Engineer: The target is a polymerase beta nucleotidyltransferase domain-containing protein from Bacillota.

Target sequence: MDLEKRRELEELAREYDLQLLILLGSYGTPDFQEEKSDIDLAFLSRKAISGNDKLKLLRDLGSFFQYCQIDLIDLGKASGLMKYEVALKGRLLYERKRSFFENYRLYCFRYYYDTRKFRLLKKEQFKEQLEVMKE

Starting minibinder: NEPVELSKEESERTLIFVAESLREKLKKGKPLSEKAIEVVRILLAAAKQYPSRRIRRLRREVRRLFERALARN

Analyst: Every structure and binding outcome here is computed, not measured.

Engineer: In the binder's second helix, Ile42 rests against target Arg105 and Phe109, while Leu43 grazes target Leu106. Is the I42V+L43R variant predicted to strengthen or weaken binding?

Analyst: Predicted to weaken it greatly, with no reliable bound arrangement. Valine may leave a gap, or arginine may disturb the binder's hydrophobic packing. The starting design remains the template, our best so far.

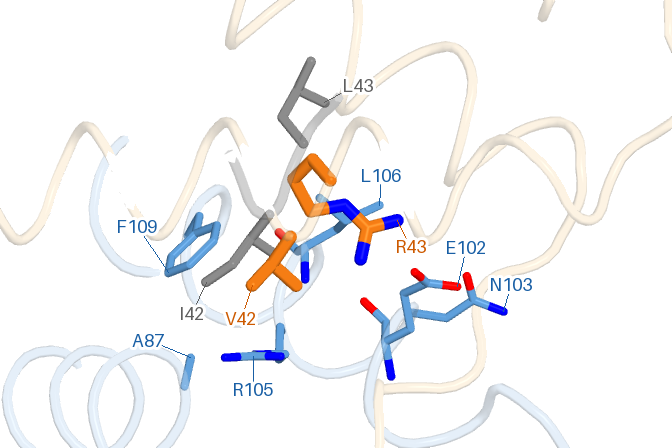
I42V+L43R overlaid on the earlier pose near target Arg105, Leu106 and Phe109, with old side chains gray, new ones orange and target residues blue. The close-ups each come from a single predicted structure, whose polar contacts are dashed; only those that persist from model to model count as bonds in the text.

Engineer: Binder loop residue Leu6 lies against target Phe100 and Tyr104. Would L6K+I42L, which also alters the contact with target Arg105 and Phe109, tighten or loosen the grip?

Analyst: Loosen it sharply, in the prediction. The binder cannot be placed with confidence. Lysine may suit the aromatic patch poorly, or leucine's different branching may fit badly.

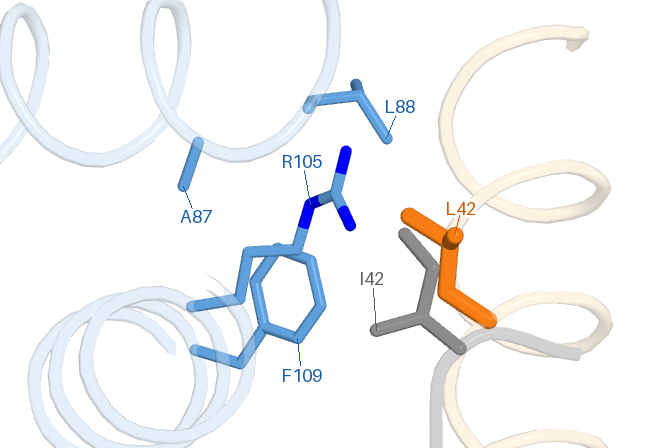
I42L beside target Leu88, Arg105 and Phe109.

Engineer: Thr14, in the binder's first helix, touches target Leu106 and Arg110. Is T14Y a favourable change?

Analyst: No, it is predicted to be strongly unfavourable. No dependable complex emerges. Since this replacement comes alone, it suggests that the site lacks room for an aromatic ring.

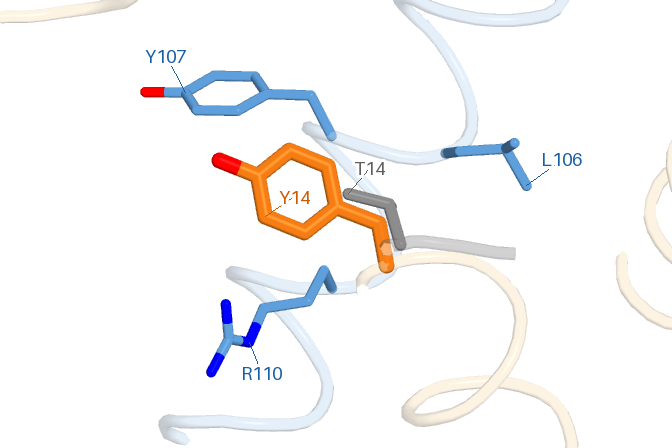
T14Y with target Leu106, Tyr107 and Arg110.

Engineer: T14W+V39I changes that same threonine and binder Val39, which meets target Tyr84 and Phe109 from the second helix. True or false: this variant would outperform the template.

Analyst: False, it is expected to fall far short, and its placement is unresolved. Tryptophan plausibly crowds the site as tyrosine might, though the larger isoleucine could contribute.

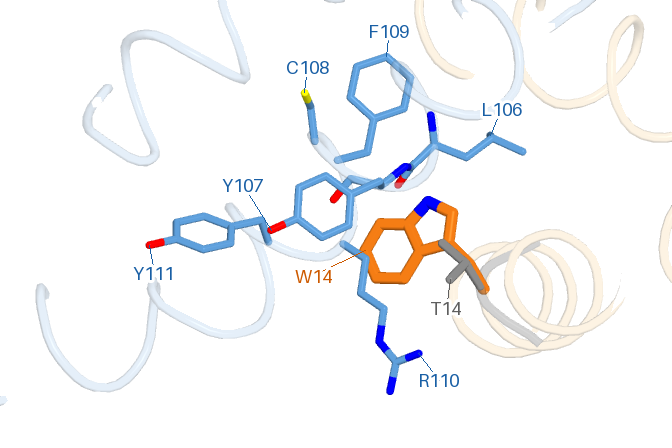
T14W overlaid on the earlier pose near target Leu106, Tyr107 and Arg110.

Engineer: Binder Thr14 and its helix neighbour Phe17 both lean on target Arg110. What happens to binding with T14E+F17Q?

Analyst: Predicted binding decreases steeply, leaving no trustworthy contacts to inspect. A nearby arginine does not guarantee glutamate a salt bridge. The acid may be too long or too buried here, and losing the phenyl ring may also cost packing.

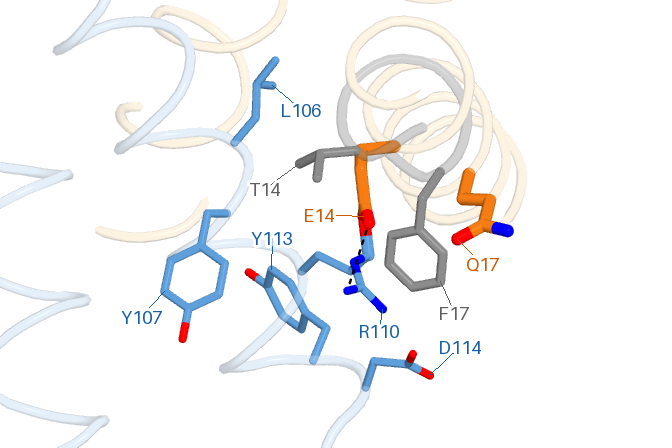
T14E+F17Q near target Leu106, Arg110 and Tyr113.

Engineer: Binder Ser21, in the first helix, just brushes target Tyr113, and binder Ala45, in the second, hardly reaches target Glu102. Does the binder do better with S21Q+A45K?

Analyst: Yes, predicted binding is better, and this becomes the template. Gln21 lies against Tyr113, while Lys45 still only skims Glu102. In the binder's loop, Glu2 takes over from Val4 on target Tyr104 and Tyr107 and forms a salt bridge with target Lys83. Glutamine's longer reach may help, but neither replacement is tested alone.

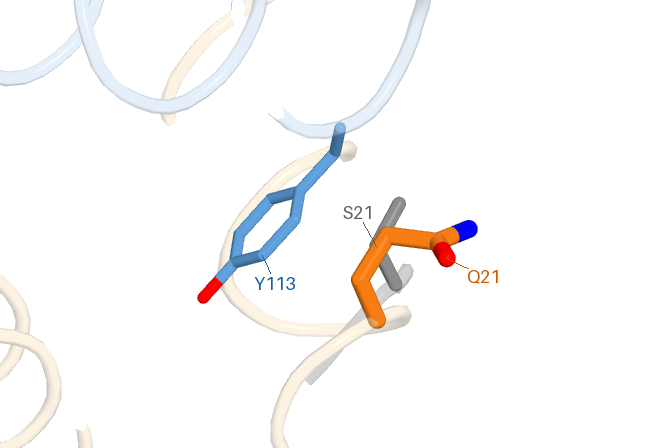
S21Q beside target Tyr113.

Engineer: Binder Gln21 now touches target Tyr113, and binder Ile42 meets target Leu88, Arg105 and Phe109. Is Q21D+I42M predicted to strengthen or weaken binding?

Analyst: Predicted to weaken it severely, with no convincing docked structure. Short, charged aspartate may lose the tyrosine contact, and flexible methionine may fill isoleucine's space poorly.

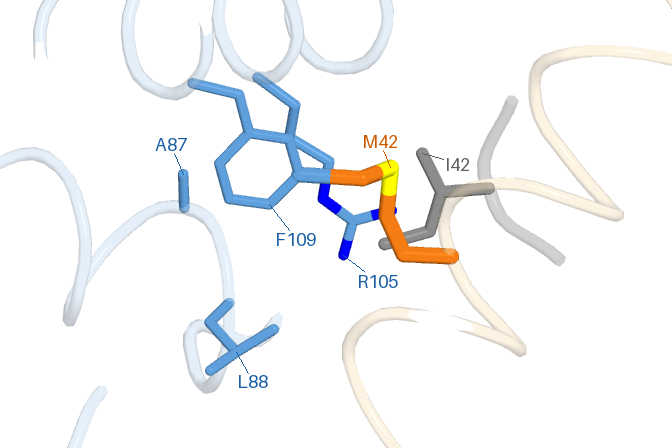
I42M among target Leu88, Arg105 and Phe109.

Engineer: In the binder's loops, Glu5 forms a salt bridge with target Lys97, and Tyr50 hydrogen-bonds to target Asn103. Would E5R+Y50D tighten or loosen the grip?

Analyst: Loosen it, as modelled. The binder sits differently, with Arg5 hydrogen-bonding to target Tyr112 and Asp50 finding no lasting partner. The original polar pairings may help set the orientation.

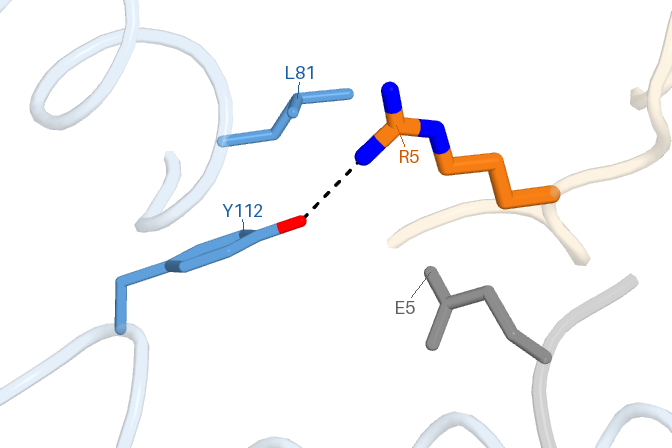
E5R near target Leu81 and Tyr112, with the old binder overlaid on the new pose.

Engineer: Back at binder Thr14, against target Leu106 and Arg110, is T14S favourable?

Analyst: Yes, it is predicted to be favourable, and it joins the template. Ser14 keeps the same partners, so the contacts alone don't explain the gain. Dropping a methyl group may ease a tight fit, consistent with the losses in variants carrying larger residues here.

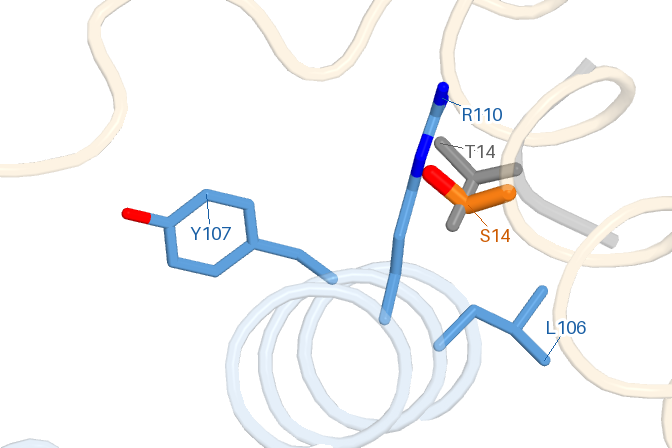
T14S with target Leu106, Tyr107 and Arg110.

Engineer: True or false: I42K, replacing the binder isoleucine that meets target Leu88, Arg105 and Phe109, would outperform the template.

Analyst: False, it is predicted to underperform badly, and no credible binding mode appears. Lysine probably brings an unpaired charge into a largely hydrophobic site, close to the positive Arg105.

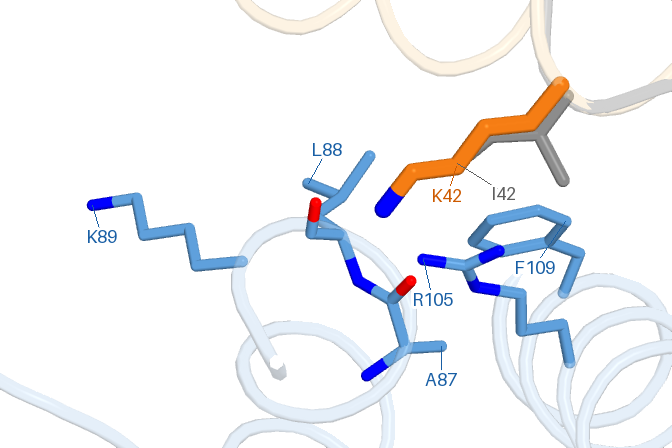
I42K overlaid on the earlier pose near target Leu88, Arg105 and Phe109.

Engineer: Binder Ser11, in the first helix, touches target Asn103. Binder Lys35, in the second, contacts target Leu88 and forms a salt bridge with target Glu85. What happens with S11N+K35E?

Analyst: Computed binding increases, and both replacements enter the template. Asn11 stays against Asn103. Glu35 keeps the Leu88 contact and pairs with target Lys89, despite sitting near the negative Glu85. Elsewhere, binder Val4 gains target Tyr104, binder Leu22 gains target Tyr113, and binder Gln49 hydrogen-bonds to Asn103, while binder Glu2 leaves target Leu44, Gly76 and Lys83. The benefit may come from this broader resettling, and neither replacement can take sole credit.

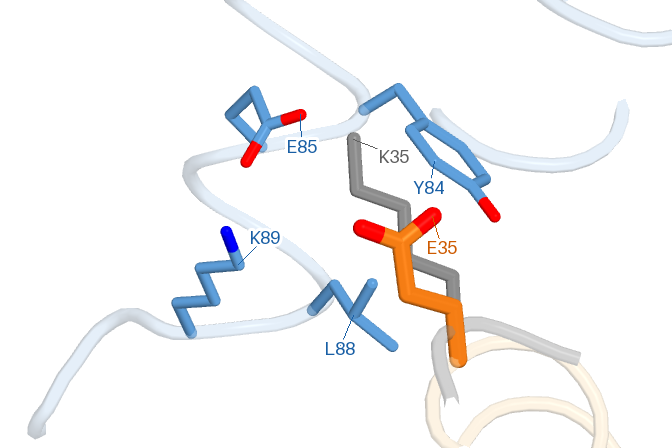
K35E beside target Glu85, Leu88 and Lys89.

Engineer: Binder Asn11 meets target Asn103, and binder Ala46, in the second helix, sits against target Glu102 and Leu106. Is binding better with N11D+A46V?

Analyst: No, it is predicted to be worse. Both new residues keep those partners, and binder Glu10 gains a salt bridge to target Arg110, but the recently gained Leu22 contact and Gln49 hydrogen bond disappear. Valine may nudge the helix outward, or aspartate's charge may be unwelcome.

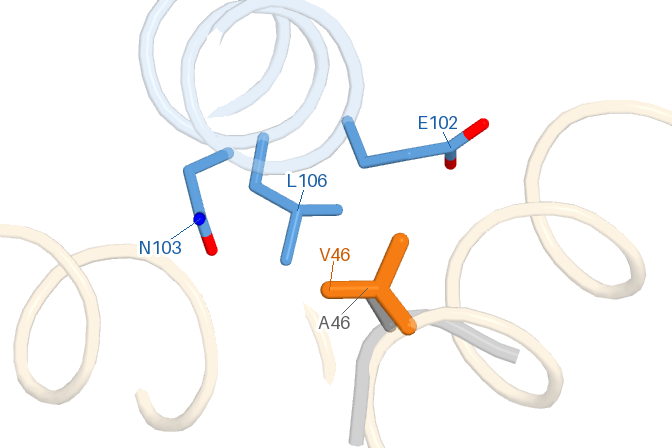
A46V with target Glu102, Asn103 and Leu106.

Engineer: L6A shortens the binder loop leucine that touches target Phe100 and Tyr104. Is it predicted to strengthen or weaken binding?

Analyst: Neither; predicted binding stays about the same, so the template keeps Leu6. Ala6 makes no persistent contact and binder Val4 leaves Tyr104, but binder Glu2 recovers target Leu44, Gly76 and Lys83. The loop may compensate by rearranging.

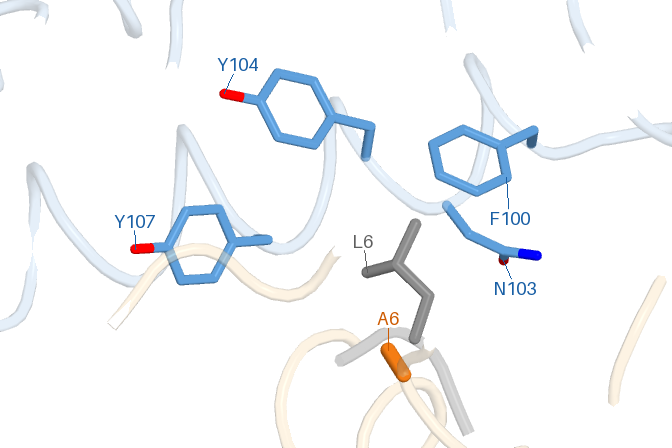
L6A near target Phe100, Tyr104 and Tyr107.

Engineer: Binder Ser14 and Ala46 both touch target Leu106, along with target Arg110 and Glu102 respectively. Would S14E+A46K tighten or loosen the grip?

Analyst: Loosen it drastically, by prediction, with no reliable fit to the target. The charges look complementary, but both positions probably lack room for long side chains.

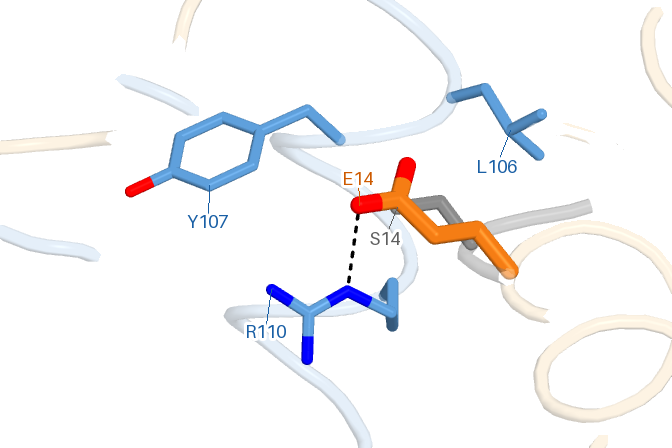
S14E beside target Leu106, Tyr107 and Arg110.

Engineer: Binder Leu6 contacts target Phe100 and Tyr104, and binder Val39 contacts target Tyr84 and Phe109. Is L6N+V39F favourable?

Analyst: No, it is computed to be highly unfavourable. Asn6 only grazes target Tyr107, while Phe39 keeps valine's partners and adds target Tyr113. Among other shifts, binder Phe17 loses target Asp114 and binder Val4 loses Tyr104, though binder Glu5 pairs with target Lys97. Since alanine is tolerated at position 6, the bulky ring is the likelier cause, but asparagine is not ruled out.

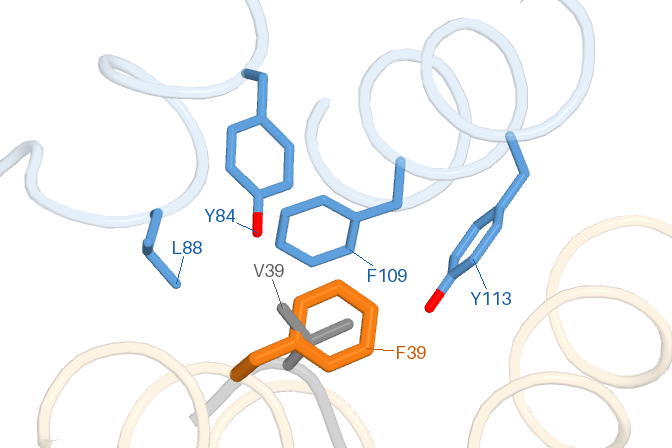
V39F among target Tyr84, Phe109 and Tyr113.

Engineer: Binder Gln21 lies against target Tyr113. True or false: Q21M would outperform the template.

Analyst: False, the two are predicted to roughly tie, and Gln21 stays. Met21 holds Tyr113, but binder Val18 and Leu22 lose it, while binder Glu10 gains a salt bridge to target Arg110. A long, uncharged side chain may matter more here than the amide itself.

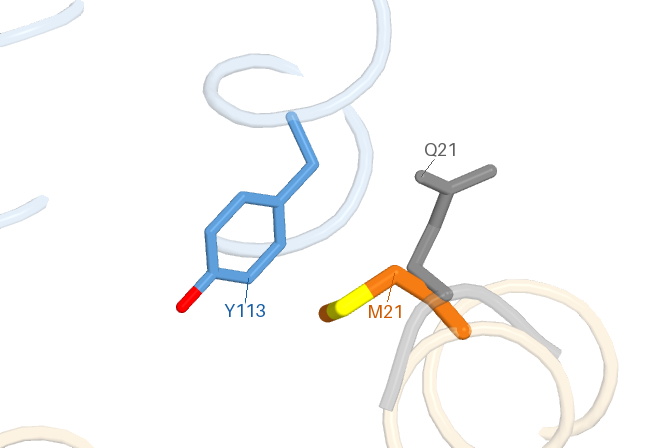
Q21M beside target Tyr113.

Engineer: Which design comes out best overall?

Analyst: The one carrying S11N+T14S+S21Q+K35E+A45K. It is predicted to bind far better than the start, with a confidently modelled interface.

Final sequence: NEPVELSKEENERSLIFVAEQLREKLKKGKPLSEEAIEVVRILLKAAKQYPSRRIRRLRREVRRLFERALARN

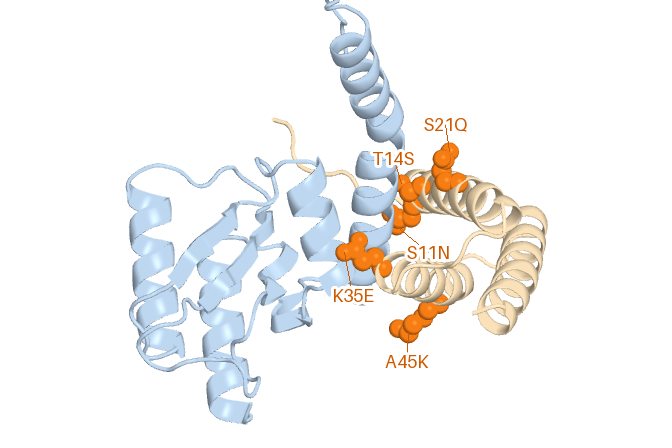
The whole final complex, with the target pale blue, the binder pale orange and side chains that differ from the start as orange spheres.

Engineer: What does this target want from a binder?

Analyst: The predictions favour two helices fitted closely against the target's helical stretch from Glu102 to Asp114 and the neighbouring Tyr84 and Leu88. At the centre, they favour branched hydrophobic residues, binder Val39 and Ile42, against target Phe109, and small residues, binder Ser14 and Ala46, against target Leu106. The evidence is cleanest at positions 14 and 42, where replacements are tested alone. Binder Leu15, Phe17, Val18 and Leu22 extend the nonpolar surface, and glutamine or methionine at position 21 reaches target Tyr113.

Around that centre, the favoured design is polar. Binder Glu35 pairs with target Lys89, and binder Lys45 forms a salt bridge with target Glu102 in the final model. Binder Asn11, Gln49 and Tyr50 gather around target Asn103. Their individual contributions remain uncertain, while the loop contact from binder Leu6 appears dispensable.

The predictions argue against bulk at binder position 14 and lysine at 42. Less directly, paired replacements warn against glutamate at 14, even conservative changes at 42, larger residues at 39 or 46, and aspartate at 11, 21 or 50. They favour preserving the central fit over adding a ring or a charge simply because a possible partner lies nearby.